Client: My target is a Flavobacterium protein annotated as containing a large polyvalent protein associated domain, and this sequence may be just one domain of it. The binder is a 67-residue minibinder with three helices.

Target: MAYITTEAVKEMRNQLKQLYPLKQGWKFSVTREHYSSVRCCILQAPIELRQDANKEYESVNHFWLESHYKDFPAIQEVLKKVAGVLNQDNYNNSDLMTDYHDVGHYITLKVGDWDKPFTIKA

Starting binder: SKLIRELRDQQDVYRSIIKSASPEEKEQARIAFKMQLRQLMRQFGGYGDPEAQALYEALMREAEANQ

Computed backbone of the complex, before any changes:
Amino acid sequence: MAYITTEAVKEMRNQLKQLYPLKQGWKFSVTREHYSSVRCCILQAPIELRQDANKEYESVNHFWLESHYKDFPAIQEVLKKVAGVLNQDNYNNSDLMTDYHDVGHYITLKVGDWDKPFTIKA
Amino acid sequence: SKLIRELRDQQDVYRSIIKSASPEEKEQARIAFKMQLRQLMRQFGGYGDPEAQALYEALMREAEANQ
Repeated sequence: MAYITTEAVKEMRNQLKQLYPLKQGWKFSVTREHYSSVRCCILQAPIELRQDANKEYESVNHFWLESHYKDFPAIQEVLKKVAGVLNQDNYNNSDLMTDYHDVGHYITLKVGDWDKPFTIKA
Repeated sequence: SKLIRELRDQQDVYRSIIKSASPEEKEQARIAFKMQLRQLMRQFGGYGDPEAQALYEALMREAEANQ
């Protein structure tokens, strides 16, 4: 059964702050959801992280970052580093064909959130 | 409903990827989309919610229809 500790989430939050400091314009919301999931929203950055700047937020499919952001290499680089932190010590042995499910913890990754629009601070 | 919003957000991501994807990229996007839908249903207990279950089944059919 998927599970993540609040200590693991706190460590992820600290690592993201080290990689992308507030002094350089970065803000994150990193929280545990449903005891099984980490939710990470990039709320502020010094660069544009949305593929469509007219949207207040964008969801990310972290299973497929390279294709999702194929044409946006600067965004892709940031999101891969963020997803790497969220995936540390994780595993996923699930199989869609057999409905087998074996996941360490779930990840939700967004640029902004539906109630917390993404902003740029250069 | 937060689960419904999350499911629809992932549908939007999926649709945006497959519009210009190669056949190989479409298959990988389909797999990733289905994985994300299953995770969301498990995270939120969506299998016990008739509205979420109905949306989930429609989204799974959409994924299968795209090969």

What is the site like?

Consultant: It spans strands, loops and a little helix. The target's strands present charged residues such as E33, R39 and K110, while its loops supply aromatic and hydrophobic ones, including F63, W64 and L96. All structures and outcomes here are computational predictions, not experimental measurements. Each candidate is compared with the parent sequence, meaning the best design so far, and replacement positions always refer to the binder.

Client: What happens with V to Y at position 13 and A to W at position 29? V13, on the first helix, rests against target S59 and H68, and A29, on the second, against target W64.

Consultant: The calculation strongly disfavors the pair. The binder cannot be placed reliably, so its new contacts are unknown. Two large rings may overcrowd spots that held small side chains, though either could be responsible.

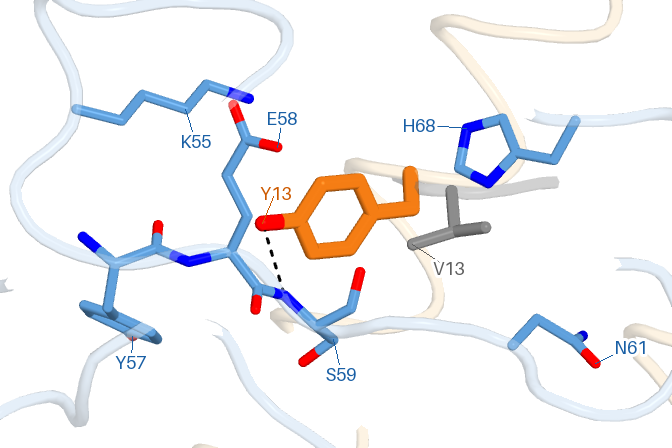
V to Y at position 13 near target Y57, S59 and H68, with the old side chain gray, the new one orange and target residues blue. Here and below, any dashes link polar atoms that lie close in one sampled model; some don't hold up in repeat predictions, and the text doesn't count them.

Client: How about E to R at position 6 with I to V at position 31? E6 forms salt bridges with target R39 and K110, while I31 only grazes target L96.

Consultant: This candidate ranks far lower. R6 reaches target E33 and T108, but puts a positive charge beside R39 and K110, and binder D9 loses its own bridge to K110. V31 still just grazes L96, so repulsion at position 6 is the likelier cause.

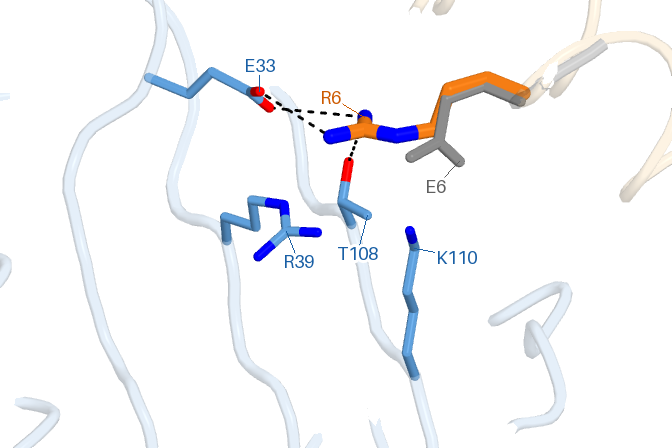
E to R at position 6, with target E33, R39, T108 and K110.

Client: Suppose it is E to K at position 6, with R to D at position 42. R42 bridges to target D99 and both touches and hydrogen bonds to target H101.

Consultant: A much weaker binder is expected, and no dependable bound arrangement emerges. Both replacements reverse a charge that had an opposite partner, so either or both could turn attraction into repulsion.

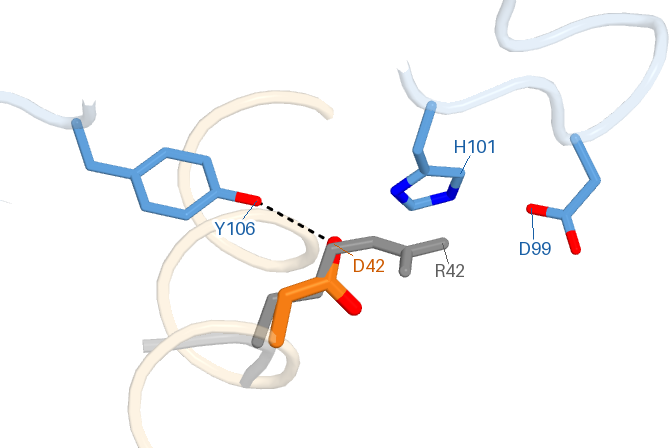
R to D at position 42, with target D99, H101 and Y106.

Client: And Q to E at position 28 with F to Y at position 44? On the second helix, Q28 brushes target W64 and F44 lies against target H34.

Consultant: The modelled interaction gets stronger, making this the parent sequence. E28 settles against W64 and hydrogen bonds to target S67. Y44 keeps H34 and adds a hydrogen bond to target E33. Binder Q10 also gains a bond to the target's V60 backbone, although R42 loses its salt bridge. The added polar contacts may explain the gain, but neither replacement can be credited alone.

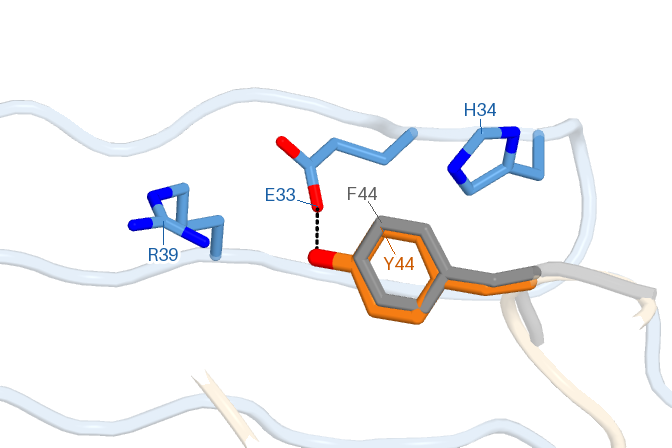
F to Y at position 44, with target E33, H34 and R39.

Client: What does S to Q at position 16 do? S16, on the first helix, has only a glancing contact with target H68.

Consultant: It ranks about the same, so the parent sequence stays. Q16 finds no lasting partner, and there was probably little to lose here.

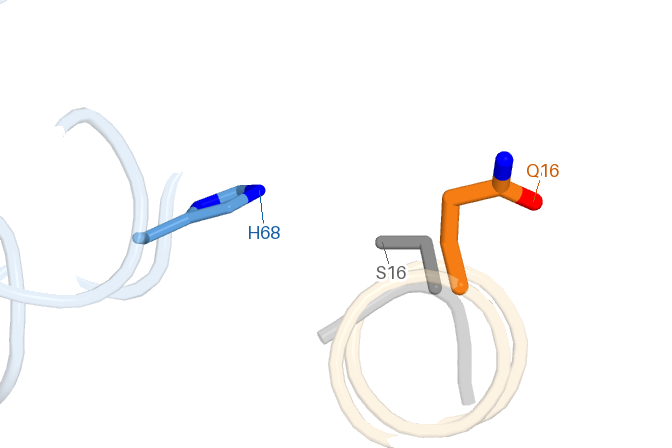
S to Q at position 16, beside target H68.

Client: Now take Q to L at position 39, where the glutamine leans on target Y106.

Consultant: Predicted binding is essentially unchanged, and Q39 stays. Leucine touches target F63, V103 and Y106, while binder E28 loses contact with W64. Extra hydrophobic contact evidently need not bring a net gain.

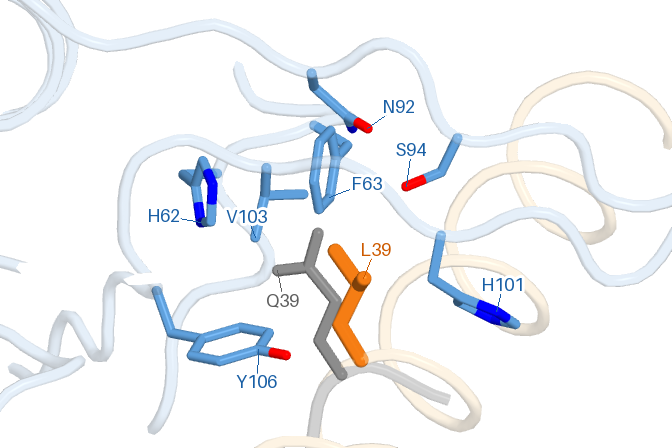
Q to L at position 39, with target F63, V103 and Y106.

Client: What about Q to M at position 36 with R to H at position 42? Q36 touches target F63, and R42 still contacts and hydrogen bonds to target H101.

Consultant: The calculation favors this pair, and both replacements enter the parent sequence. M36 spreads across target N61, H62 and F63, while H42 sits against target H101 and Y106. A flexible, nonpolar methionine may follow the loop's contour well, and histidine brings a ring to two other rings. Their separate contributions are unknown.

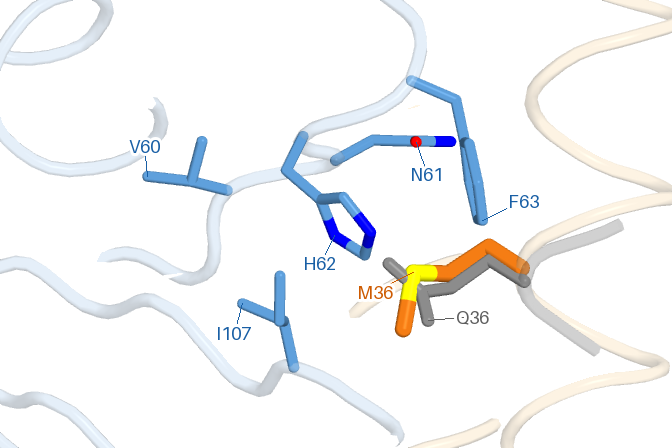
Q to M at position 36, with target N61, H62 and F63.

Client: Consider A to L at position 32 and F to L at position 33. A32 nestles against target F63 and W64, its backbone hydrogen bonded to target N61, which F33 just skims.

Consultant: Together they are predicted to impair binding severely. Both leucines keep the old contacts, but binder Q10 and R38 lose hydrogen bonds to the target's backbone. L32 may be too bulky for this close approach, or losing F33 may disturb the binder's own packing.

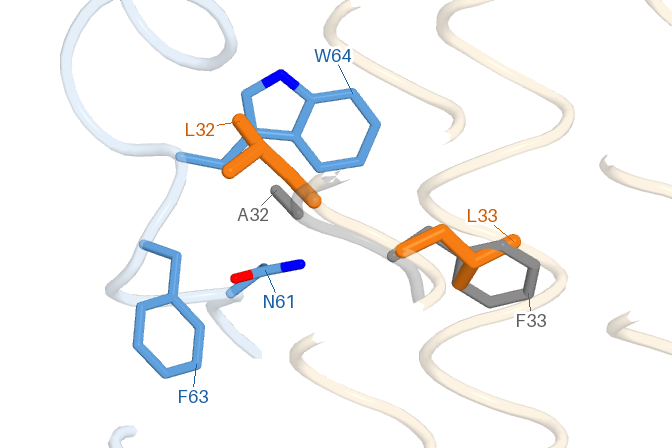
A to L at position 32 and F to L at position 33, with target N61, F63 and W64.

Client: How do D to Q at position 9 and A to L at position 29 fare? D9 touches target Y57, hydrogen bonds to it and S59, and bridges to K110. A29 meets target W64.

Consultant: The modelled interaction gets much weaker. Q9 keeps those partners, but its salt bridge becomes an ordinary hydrogen bond. L29 still meets W64, and binder Q43 loses a bond to target T108. Lost charge pairing, crowding at position 29, or both could account for it.

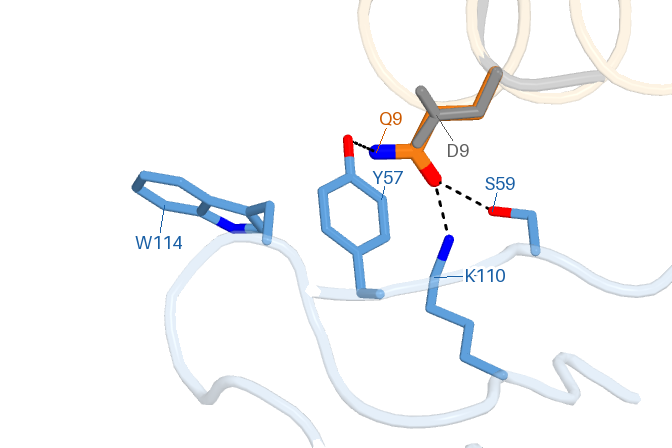
D to Q at position 9, with target Y57, S59 and K110.

Client: What of Q to S at position 39? In this parent sequence, Q39 touches target Y106 and hydrogen bonds to the target's I107 backbone.

Consultant: This is expected to be a stronger binder and becomes the parent sequence. Serine itself hardly reaches Y106, but elsewhere binder S16 bonds to target H68, E28 regains target W64, and R38 bonds to target H101, while Q43 loses a bond to target S37. A small side chain may let the helices settle better, which would fit the larger leucine bringing no gain.

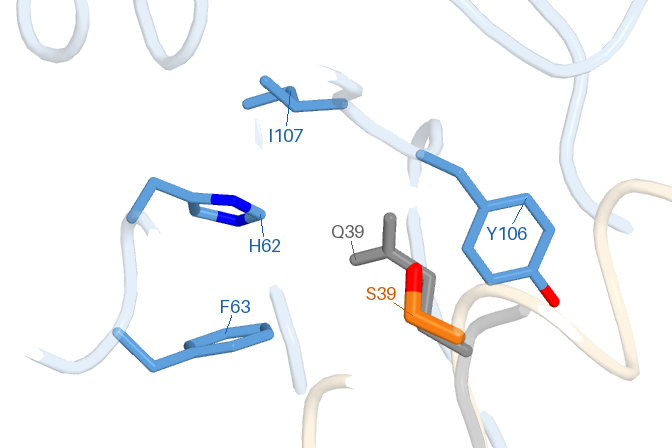
Q to S at position 39, with target F63, Y106 and I107.

Client: And R to Y at position 38? R38 lies along target L96 and hydrogen bonds to target H101 and the backbone of D95 and Y100.

Consultant: That ranks lower. Tyrosine keeps L96 and bonds to target D99, but loses arginine's hydrogen bonds. One hydroxyl probably cannot replace a guanidinium group that donates in several directions along this loop.

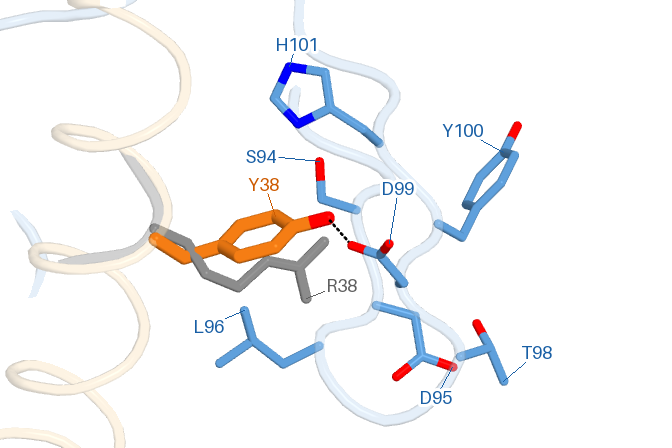
R to Y at position 38, with target D95, L96, D99, Y100 and H101.

Client: Does E to K at position 28 matter? E28 rests on target W64 and hydrogen bonds to target S67.

Consultant: It is disfavored by the calculation. K28 scarcely meets W64 and lacks the S67 bond, while binder V13 and S16 lose their contacts with target W64 and H68. Glutamate can accept a hydrogen bond from serine and lysine cannot, so this single replacement suggests E28 helps seat the region.

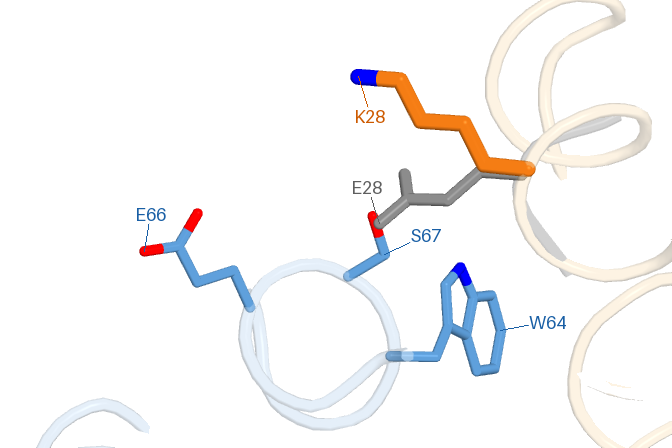
E to K at position 28, with target W64, E66 and S67.

Client: What follows from R to G at position 5 with M to F at position 36? R5 lies against target W114, and M36 covers target N61, H62 and F63.

Consultant: Binding is predicted to be greatly impaired. G5 all but loses W114. F36 retains methionine's partners, yet binder V13, S16 and R38 each lose a contact. Glycine can destabilize a helix, and a rigid ring may fit the loop poorly, but the two effects cannot be separated.

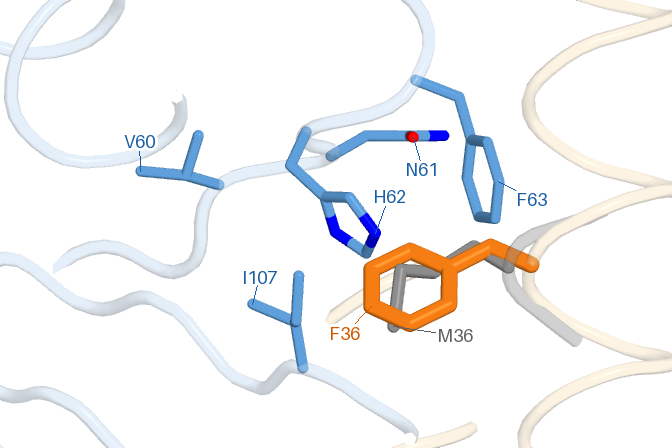
M to F at position 36, with target N61, H62 and F63.

Client: How about Y to W at position 44, where the tyrosine now touches only target H34?

Consultant: The modelled interaction holds about level, and Y44 stays. Tryptophan also lies against H34, so the larger ring seems tolerated without adding anything.

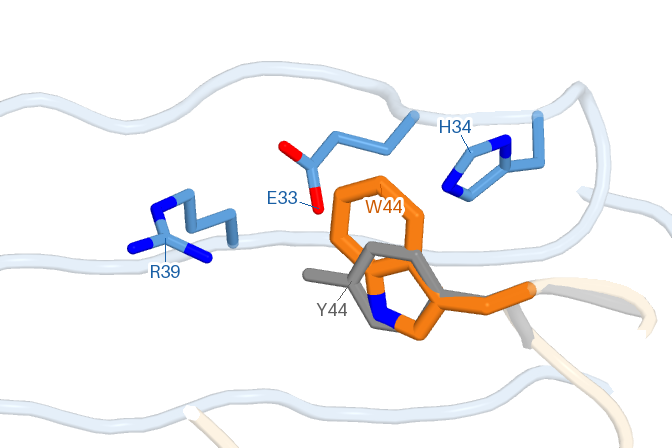
Y to W at position 44, with target E33 and H34.

Client: And Q to M at position 53? Q53, on the third helix, has no consistent contact with the target.

Consultant: Its rank scarcely moves, so the parent sequence stands. M53 makes no consistent contact either, presumably because it lies away from the interface.

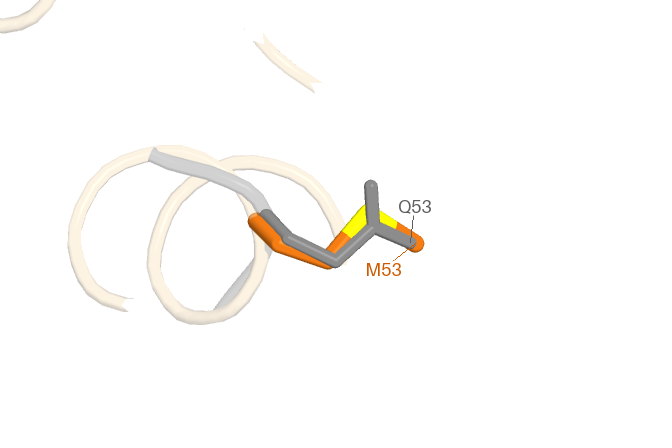
Q to M at position 53, with no target residue close enough to draw.

Client: Take E to K at position 6 with A to F at position 29. E6 still pairs with target R39 and K110, and A29 with target W64.

Consultant: This is expected to be a far weaker binder, with no trustworthy placement on the target. Every candidate with a positive residue at position 6 or a larger one at position 29 has dropped sharply. Repulsion and crowding fit that pattern, although neither position is changed alone.

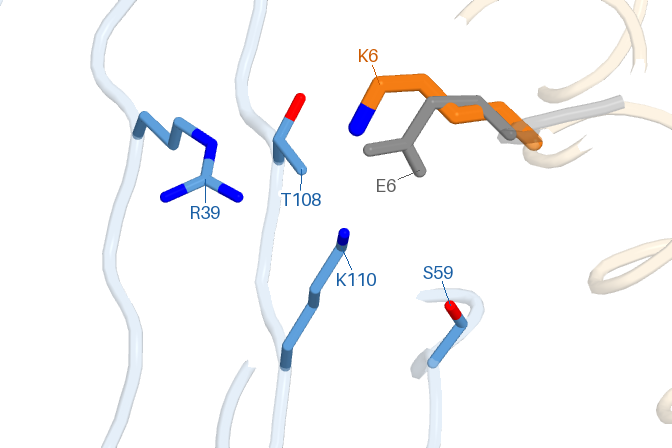
E to K at position 6, with target R39 and K110.

Client: What about K to Q at position 2 with S to Q at position 39? K2 bridges to target E33 but lies near the positive target R39, and S39 just brushes target Y106.

Consultant: The modelled interaction gets weaker. Q2 trades the salt bridge for a hydrogen bond to E33. Q39 recovers Y106 and the target's I107 backbone, while binder S16 loses target H68 and E28 loses target W64. Undoing the serine replacement may be explanation enough, leaving the effect of Q2 unclear.

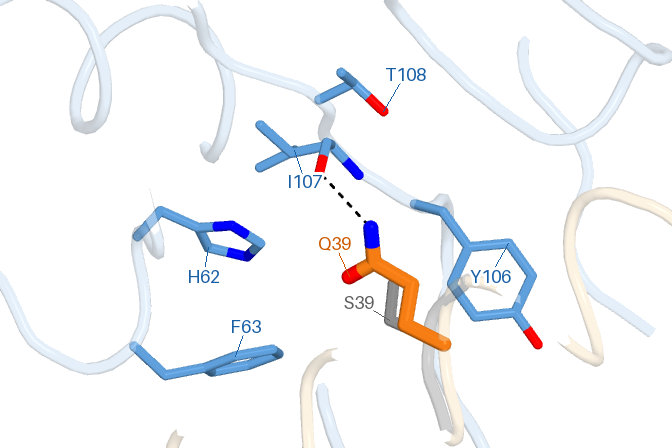
S to Q at position 39, with target Y106, I107 and T108.

Client: And S to Q at position 39 with Y to F at position 44, whose ring touches target H34?

Consultant: This pair also ranks lower. F44 keeps H34, while Q39 makes the same contacts as before, and binder S16 and E28 suffer the same losses. The repetition points toward position 39, though the missing tyrosine hydroxyl could contribute.

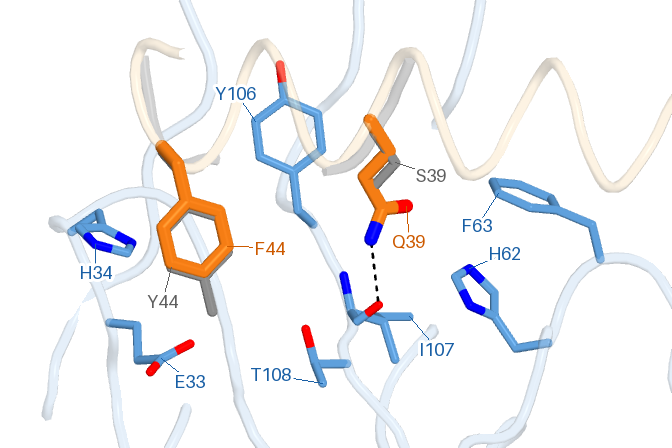
S to Q at position 39 and Y to F at position 44, with target H34, Y106 and I107.

Client: Consider M to Y at position 36 with R to Y at position 38. M36 covers target N61 to F63, while R38 touches target L96 and bonds to D95, Y100 and H101.

Consultant: The calculation disfavors this heavily. Y36 keeps methionine's partners, and Y38 touches L96 and H101 and bonds to target D99, but arginine's bonds disappear. Binder Q10, V13 and S16 lose contacts too. Since Y38 alone costs less, Y36 probably adds to the loss, consistent with a rigid ring fitting poorly there.

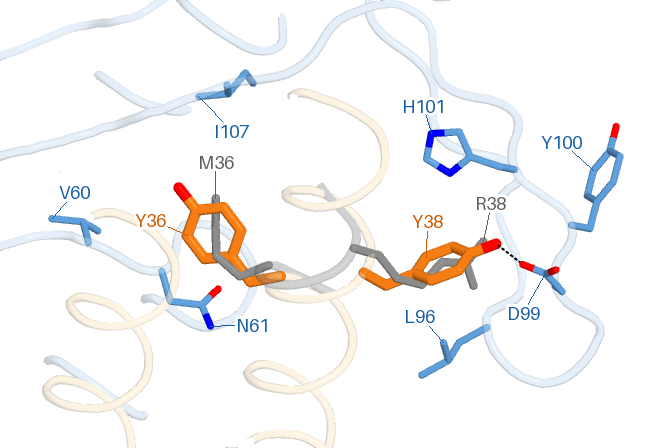
M to Y at position 36 and R to Y at position 38, with target N61, L96, D99 and H101.

Client: Which design comes out best overall?

Consultant: The one carrying Q to E at position 28, Q to M at position 36, Q to S at position 39, R to H at position 42 and F to Y at position 44. It ranks far higher than the start, and its interface is modelled with confidence.

Final binder: SKLIRELRDQQDVYRSIIKSASPEEKEEARIAFKMMLRSLMHQYGGYGDPEAQALYEALMREAEANQ

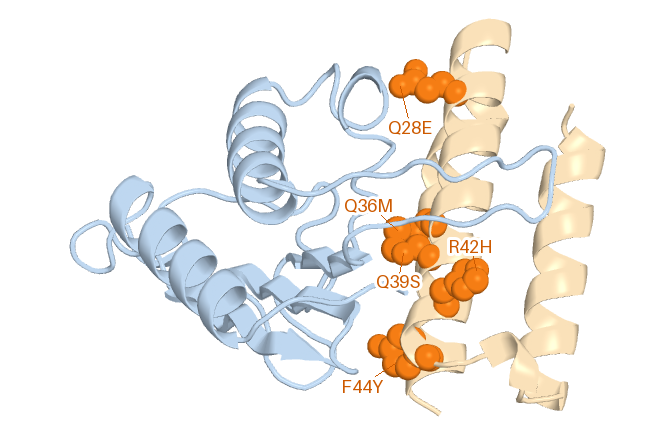
The whole final complex, with the target pale blue, the binder pale orange and side chains that differ from the start as orange spheres.

Client: So what does this target want from a binder?

Consultant: The predictions favor an interface carried by the first two helices. On the first, they favor acidic E6 and D9 facing target R39 and K110, with R5 against target W114 and compact V13 near target S59 and W64. On the second, they favor small A29 and A32 beside target W64, and flexible M36 along target N61 to F63, with H42 against target H101 and Y106. All of these preferences rest on paired replacements, so they are tentative.

Single replacements give firmer support to E28 as an acceptor for target S67, R38 as a donor to the target loop from D95 to H101, and a small serine at position 39. Position 44 appears to accept different aromatic rings against target H34, and the replacements at positions 16 and 53 make little difference.

The predictions argue against positive charge at positions 6 and 28, tyrosine at 38, and probably bulk at 29 and 32 or rigid rings at 36. They favor side chains that let the whole interface settle, even when those make fewer contacts of their own.